# Designing a minibinder against the Spo0A C-terminal domain

Target, a sporulation initiation factor Spo0A C-terminal domain-containing protein from Lachnospiraceae: MQTMKKLFKEVARQYGVSDEVVKREMEFAVREAFTTPQDEEVIKLQNQIPRKGKIPTLEEFLLYVIQEVQNET

Starting binder, with three helices and 90 residues: PESVQEEVEELAEEYADIYEERMEEALRRRYRRRGRRPPRRPSRSSRKVLLLITLLVLYFVVRMARLFGRPPDPEEVVSILDIFYDYLLQ

In silico complex, binder last:
């Protein structure tokens, strides 16, 4: 998505790396967050994110977050 | 040896203790940008979004710290959350 691309580029600018590095590390970050044991409250929140596989993709995670913010407007 | 989860938990404590007010200012800035009245108390859904994004950012900052060979810095958490609010959570 274009919004996510702008996010990756701005984060990349702050770290002095490519936006592809940022995207890759965020993808790993989602995977690690969803494969590490979390508190019950966190697990309940994680389970609300729609996904096709066992772990949501970064895109699925970010789109859910964006949609939830828009629904609270 | 430090696990990623242990570093994430330590970073979360440092962030929560030192930069709570920065998160509130980011939320107030979001409402001002949209031309809305000052916000009422945060809803459960707003808290849920904040927790999920903070979770992602915590793991990301730990990964970047390891990539650069330095300890995780709670100021990076604040900086990255600000970018998320400015670019995604308008």
């Amino acid at each position: 998505m274009q919004t996510m691309k702008k996010l990756f580029k701005e984060v990349a600018r702050q770290y002095g790396v490519s936006d592809e590095v940022v995207k890759r590390e965020m993808e790993f970050a989602v995977r690690e967050a969803f494969t590490t044991p979390q508190d019950e409250e966190v697990i309940k929140l994680q389970n609300q994110i729609p996904r096709k596989g066992k772990i949501p993709t970064l895109e699925e995670f970010l789109l859910y977050v964006i949609q939830e913010v828009q629904n609270e407007t | 040896p430090e696990s990623v989860q242990e570093e994430v938990e330590e970073l979360a404590e440092e962030y929560a203790d030192i930069y709570e007010e920065r998160m509130e200012e980011a939320l107030r800035r979001r409402y001002r940008r949209r031309g809305r009245r000052p916000p009422r108390r945060p809803s459960r859904s707003s808290r849920k979004v904040l927790l999920l994004i903070t979770l992602l950012v915590l793991y990301f900052v730990v990964r970047m710290a390891r990539l650069f060979g330095r300890p995780p810095d709670p100021e990076e958490v604040v900086s990255i959350l600000d970018i998320f609010y400015d670019y995604l959570l308008q």

The site was a largely helical surface whose nonpolar stretch included target Met26, Ala29, Leu45, Phe61 and Val65, bordered by acidic residues such as Glu25, Glu32, Glu68 and Glu72. Binder helix 2 lay along it, while helix 3 reached target Leu7, Val11 and Tyr15. The structures here are models, and every effect on binding is a prediction drawn from them. Each variant was built on, and compared with, the current lead, initially the starting binder.

## The two ends of helix 2

Changing binder serine 45 to arginine made no real difference to predicted binding. Ser45 had rested against target Glu72; the arginine also reached Glu68 for a salt bridge and hydrogen-bonded to the backbone of Asn71. The charges were complementary, but exposed salt bridges often gain little over contact with water. The change was not kept.

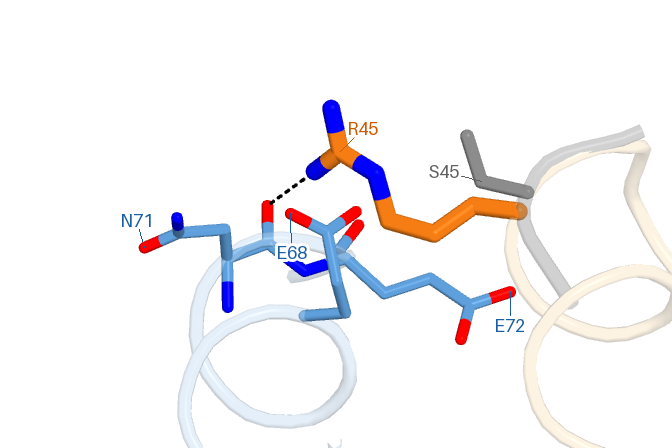
Serine 45 to arginine near target Glu68, Asn71 and Glu72, with the old side chain gray, the new one orange and target residues blue. The close-ups each come from a single predicted structure, whose polar contacts are dashed; the discussion ignores those that don't recur across predictions.

A variant with binder arginine 63 to phenylalanine and isoleucine 83 to glutamate performed about as well as the current lead in silico. Phe63 kept the packing on target Phe28, Ala29 and Glu32 but gave up the salt bridges to Glu25 and Glu32. Glu83 hydrogen-bonded to target Gln14, lost the contact with Val11 and put a like charge beside Glu10. Gains and losses may have cancelled, and neither change was retained.

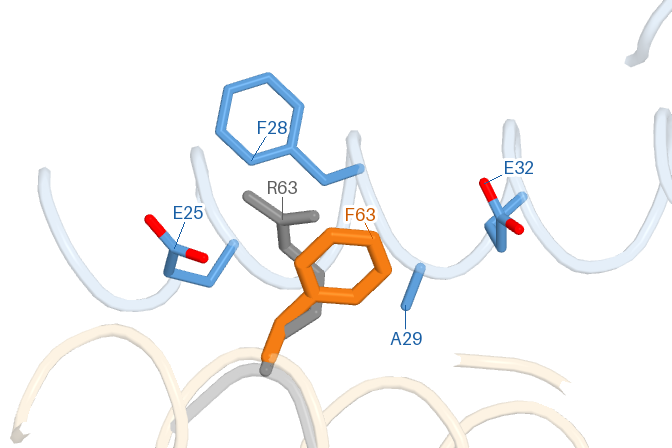
Arginine 63 to phenylalanine, with target Glu25, Phe28, Ala29 and Glu32.

Binder serine 45 to arginine, now paired with leucine 67 to arginine, was predicted to boost binding. Arg45 again formed a salt bridge with target Glu68. Leu67 had only grazed target Val21, whereas Arg67 lay against it and paired with Glu25. Since Arg45 alone had been neutral, the benefit probably came from Arg67, by itself or in combination. Both entered the current lead.

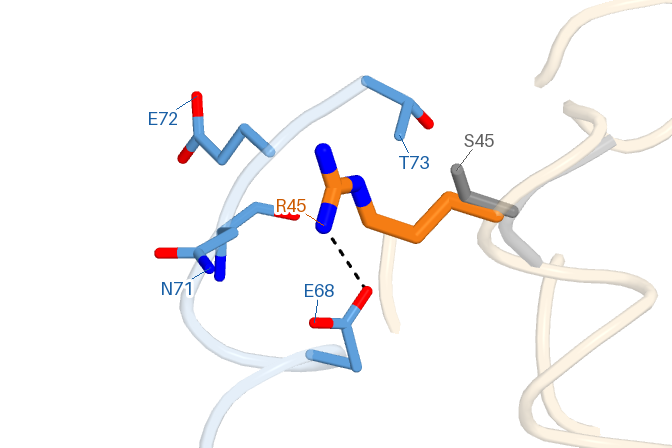
Serine 45 to arginine beside target Glu68, Asn71, Glu72 and Thr73.

With binder phenylalanine 68 to leucine, predicted binding stayed level. The ring had been only loosely in contact with target Tyr15 and Val17. Leucine settled against Tyr15, but binder Glu76 lost its hydrogen bond to that tyrosine. This edge position seemed not to need an aromatic ring, though the current lead retained it.

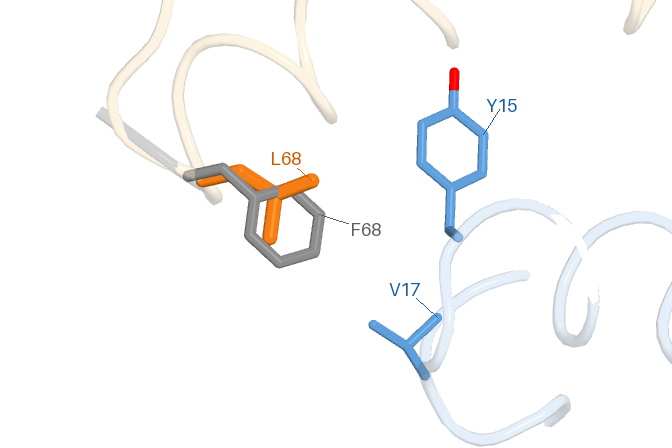
Phenylalanine 68 to leucine, next to target Tyr15 and Val17.

## The central face and its flanks

Binder lysine 48 to arginine with leucine 56 to phenylalanine neither outperformed nor underperformed the current lead in silico. Leu56 had contacted target Ala29 and Phe61, and the larger ring extended to Met26, Val30 and Leu58. Arg48 stayed on target Leu45 but lacked the lysine's hydrogen bonds to Gln48 and Tyr64 and its salt bridge to Glu68. The pocket evidently had room for a ring, but the pair brought no net gain and was dropped.

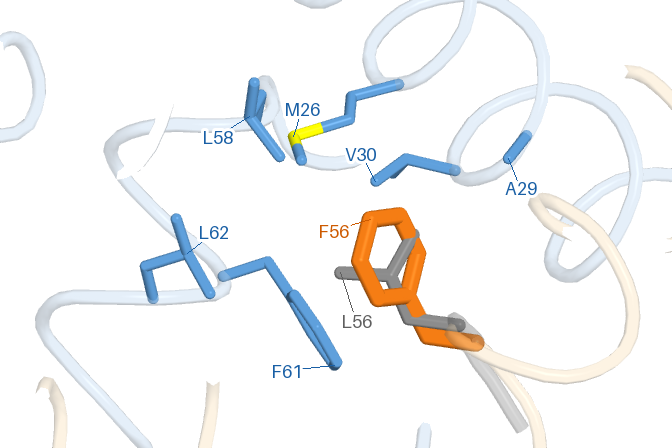
Leucine 56 to phenylalanine among target Met26, Ala29, Val30, Leu58, Phe61 and Leu62.

The variant combining binder glutamine 5 to leucine, arginine 63 to isoleucine and glutamine 90 to phenylalanine was predicted to bind worse. Leu5 added target Pro37 to the existing contact with Thr36, while Phe90 found no stable partner, losing a faint touch on Val69. Ile63 still packed near target Phe28 but could not pair with Glu25 or Glu32. Those lost salt bridges may have mattered, although the Phe63 variant had lacked them without a net penalty, so no single change could be blamed.

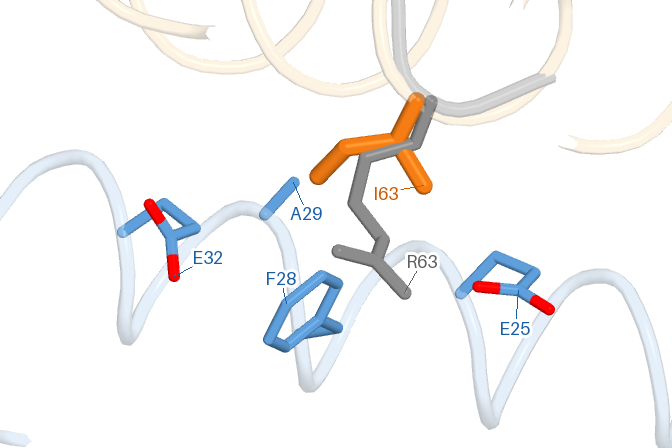
Arginine 63 to isoleucine, facing target Glu25, Phe28, Ala29 and Glu32.

Binder phenylalanine 68 to glycine, leucine 88 to valine and leucine 89 to lysine together left predicted binding much the same. Gly68 gave up the ring's marginal contacts. Val88 touched target Val65 and Val69 as well as Ile66, which the leucine had covered, while Lys89 largely withdrew from Val69. Nonpolar packing seemed to be redistributed more than improved, and none was kept.

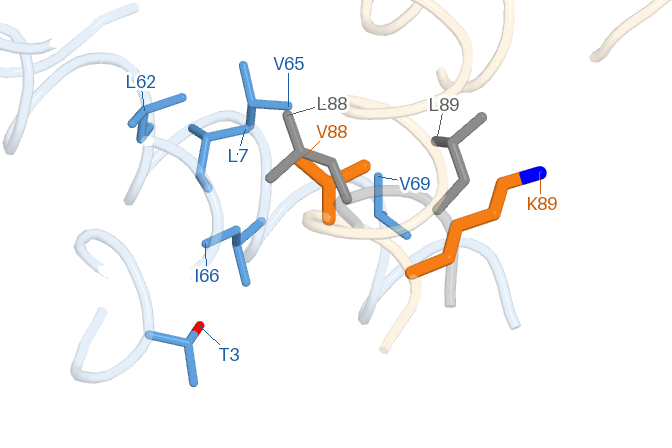
Leucine 88 to valine and leucine 89 to lysine, with target Thr3, Leu7, Leu62, Val65, Ile66 and Val69.

On its own, binder tyrosine 59 to lysine was predicted to diminish binding. The tyrosine had covered target Ala29, Glu32 and Ala33 and hydrogen-bonded to Gln38. Lysine kept only the alanine contacts and formed no salt bridge with Glu32. A broad ring with a polar tip probably suited this shallow surface better than a flexible charged chain, and Tyr59 stayed.

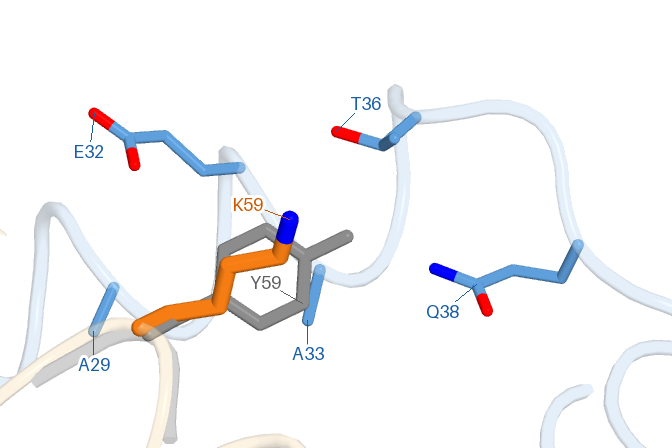
Tyrosine 59 to lysine, over target Ala29, Glu32, Ala33, Thr36 and Gln38.

## Around the start of helix 2

Binder lysine 48 to glutamate outperformed the current lead in silico and was carried forward. The direct contacts did not explain this: Glu48 kept the packing on target Leu45 but lost the bonds to Gln48, Tyr64 and Glu68. Elsewhere, binder Arg45 gained a hydrogen bond to target Gln48, and binder Arg30 and Tyr31 came against target Thr73. One possibility is that a negative charge steadied the beginning of this helix, which lay in an arginine-rich stretch of the binder.

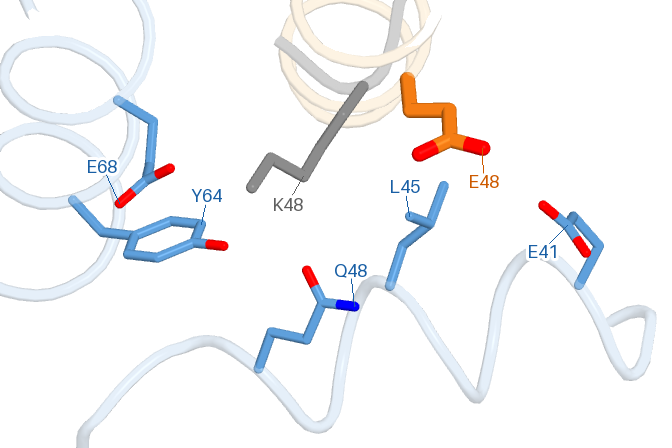
Lysine 48 to glutamate, with target Glu41, Leu45, Gln48, Tyr64 and Glu68.

A variant carrying binder proline 42 to phenylalanine, serine 46 to isoleucine and isoleucine 53 to leucine was predicted to bind better. Ser46 had only brushed target Glu72 and Thr73, whereas Ile46 packed against Val69 and Glu72. Leu53 sat more loosely on target Phe61 and Val65 than the isoleucine had, and position 42 made no lasting contact either way. The new nonpolar cover on Val69 was a plausible source of the gain, but it was not tested alone. All three joined the current lead.

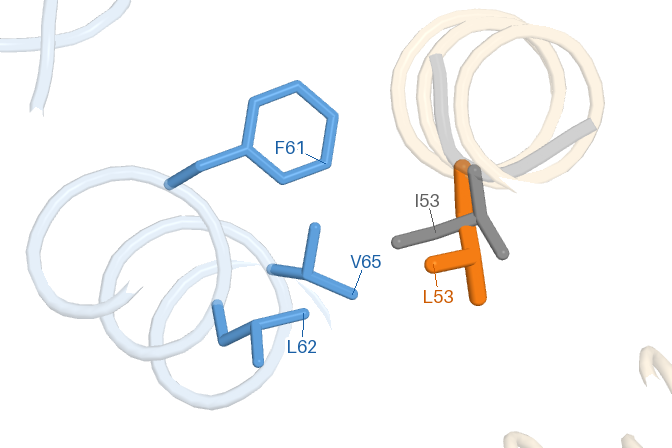
Isoleucine 53 to leucine, near target Phe61, Leu62 and Val65.

## Loops and the rim of the site

Predicted binding held steady with binder arginine 70 to phenylalanine and tyrosine 87 to methionine. Phe70 lost the arginine's slight contact with target Tyr15. Met87 preserved the tyrosine's packing on target Leu7 and Glu10, though not on Lys6, suggesting that a flexible nonpolar chain could stand in for the ring. The current lead was unchanged.

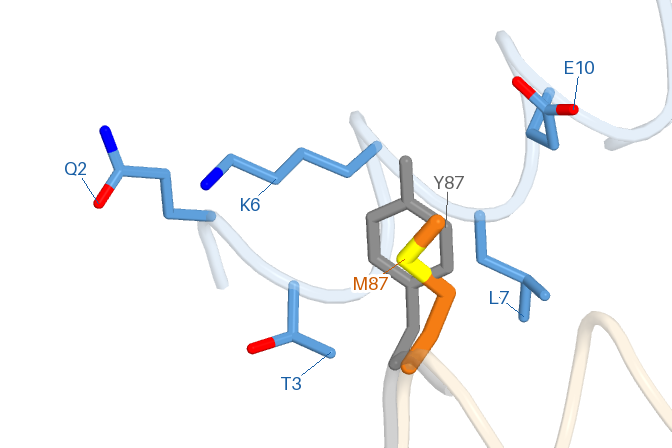
Tyrosine 87 to methionine, alongside target Gln2, Thr3, Lys6, Leu7 and Glu10.

Binder glutamine 5 to phenylalanine with glutamate 48 to lysine underperformed in silico. Phe5 remained on target Thr36 but could not make the glutamine's hydrogen bond to the Pro37 backbone. The restored Lys48 formed a salt bridge with target Glu41, while binder Arg30 and Arg36 lost their hydrogen bonds to target Thr73. The result agreed with the earlier preference for Glu48, although Phe5 may have shared the cost.

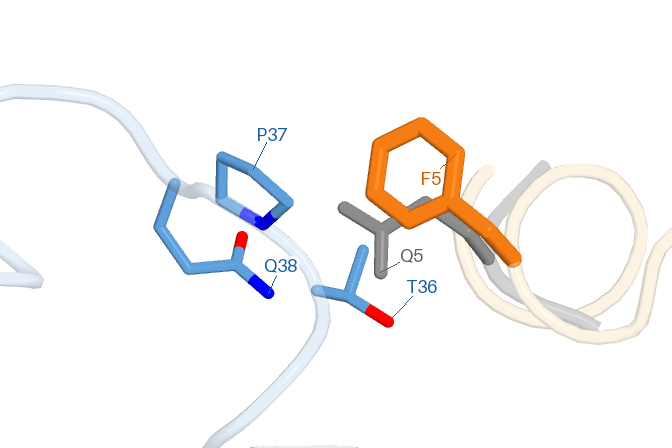
Glutamine 5 to phenylalanine, by target Thr36, Pro37 and Gln38.

Changing binder glutamate 48 to proline was predicted to weaken binding. Both residues packed on target Leu45, but with proline, binder Arg45 lost its hydrogen bonds to target Gln48 and Tyr64, and binder Leu55 left target Val42. Proline has no backbone amide hydrogen and may have distorted the helix, besides removing the negative charge. Glu48 remained.

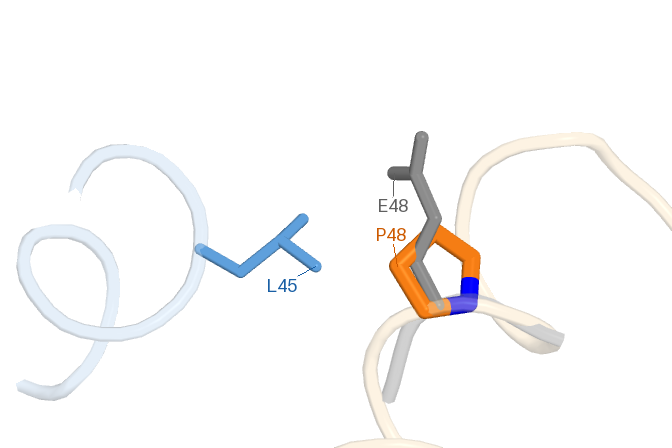
Glutamate 48 to proline, against target Leu45.

Binder arginine 36 to leucine was predicted to bind worse than the current lead. From its loop, the arginine had hydrogen-bonded to the backbone of target Thr73; leucine made no stable contact. Binder Arg30 also lost its hold on target Val69 and Thr73. The long polar side chain probably helped tether this part of the binder to the target's C-terminus, and it was retained.

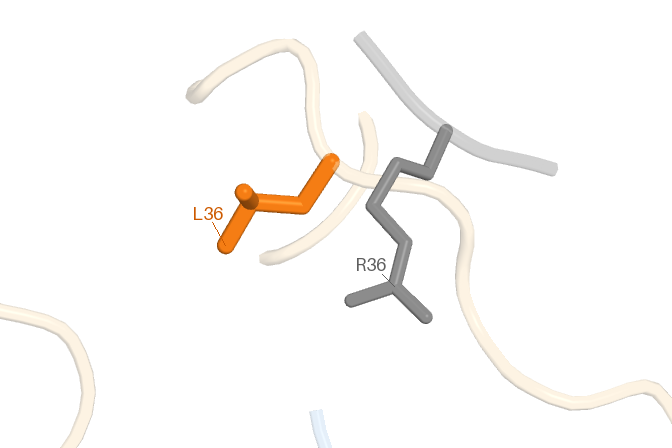
Arginine 36 to leucine, with the old binder laid onto the new pose and no target residue close enough to be drawn.

## Side-chain size along helices 2 and 3

Binder valine 49 to alanine, methionine 64 to leucine and tyrosine 87 to valine had no clear combined effect on predicted binding. Ala49 kept target Glu68 but no longer reached Tyr64 or Val65. Leu64 matched the methionine's packing on target Tyr15 and Glu25, and Val87 held Lys6 and Leu7 while losing Glu10. The smaller side chains appeared to be tolerated but were not adopted.

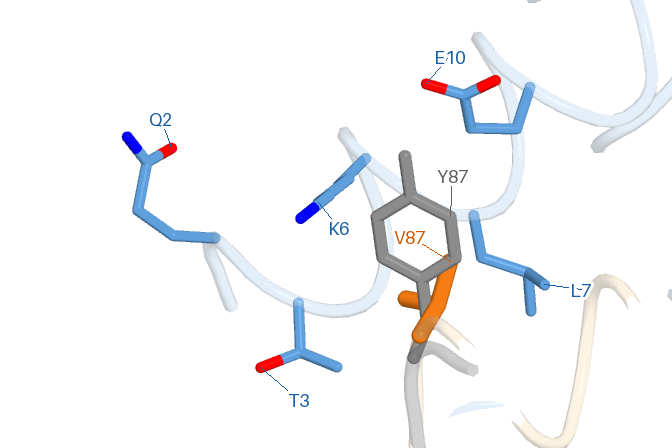
Tyrosine 87 to valine, with target Gln2, Thr3, Lys6, Leu7 and Glu10.

The variant with binder arginine 45 to histidine, leucine 50 to methionine and phenylalanine 68 to threonine matched the current lead in silico. His45 stayed on target Glu72 and replaced the salt bridge to Glu68 with a hydrogen bond, losing the bonds to Gln48 and Tyr64. Met50, like the leucine, only skimmed target Val69, and Thr68 made no steady contact. Arginine therefore seemed dispensable at position 45, though these changes were not kept.

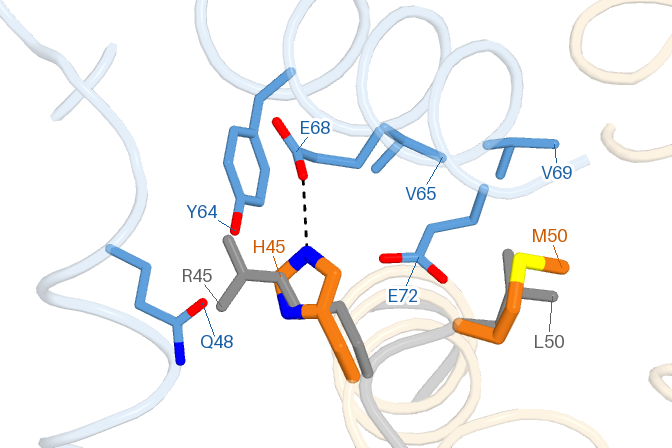
Arginine 45 to histidine and leucine 50 to methionine, with target Gln48, Tyr64, Val65, Glu68, Val69 and Glu72.

Binder valine 49 to alanine and tyrosine 87 to valine, this time with glutamate 76 to aspartate, were predicted to bind about as well as the current lead. Ala49 again touched only target Glu68, and Val87 lay on Thr3, Lys6 and Leu7. The shorter Asp76 lost the hydrogen bond to target Tyr15, which suggested that this bond was not critical. The current lead stood.

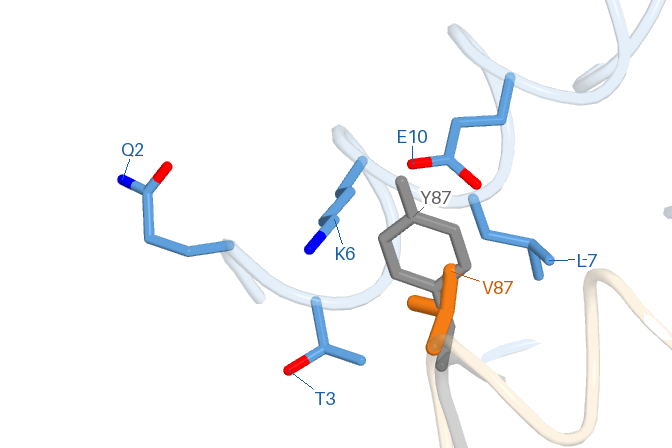
Tyrosine 87 to valine, shown against target Gln2, Thr3, Lys6, Leu7 and Glu10.

## What the target favors

The best design overall carried proline 42 to phenylalanine, serine 45 to arginine, serine 46 to isoleucine, lysine 48 to glutamate, isoleucine 53 to leucine and leucine 67 to arginine. It was predicted to bind far better than the starting binder, with a confidently modelled interface.

Final sequence: PESVQEEVEELAEEYADIYEERMEEALRRRYRRRGRRPPRRFSRRIREVLLLLTLLVLYFVVRMARRFGRPPDPEEVVSILDIFYDYLLQ

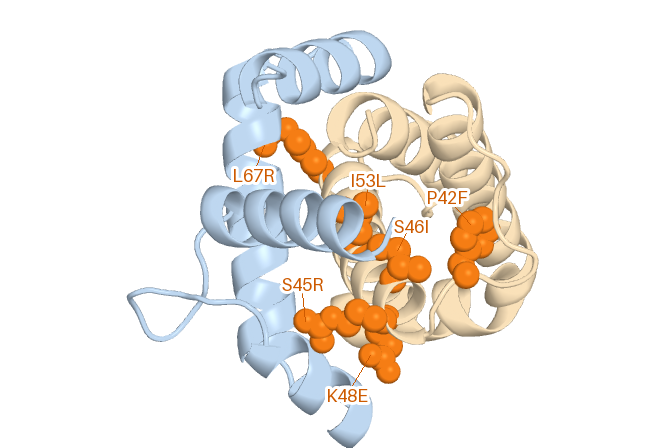
The whole final complex, with the target pale blue, the binder pale orange and side chains that differ from the start as orange spheres.

The predictions favor a helix with a nonpolar center and polar edges. Binder Leu52, Leu56, Phe60 and Phe84 covered the patch around target Met26, Ala29, Leu45 and Phe61, although of these only Leu56 was varied. Position 59 favored tyrosine, whose ring covered target Ala29 and Ala33 while its hydroxyl could reach Gln38. A nonpolar residue at binder position 46 suited target Val69.

At the edges, the models favor binder Arg67 beside target Glu25, alongside the existing Arg63, and a long hydrogen-bond donor at position 36 for target Thr73. Position 48 did best with glutamate despite the acidic target residues nearby, so an extra salt bridge was not a reliable guide. Binder positions 45, 49, 68 and 87 tolerated several side chains.

The predictions argue against lysine at binder position 59, proline or lysine at 48 and leucine at 36. Less certainly, they discourage replacing Gln5 with a nonpolar residue, since both variants that did so fared worse but also carried other changes.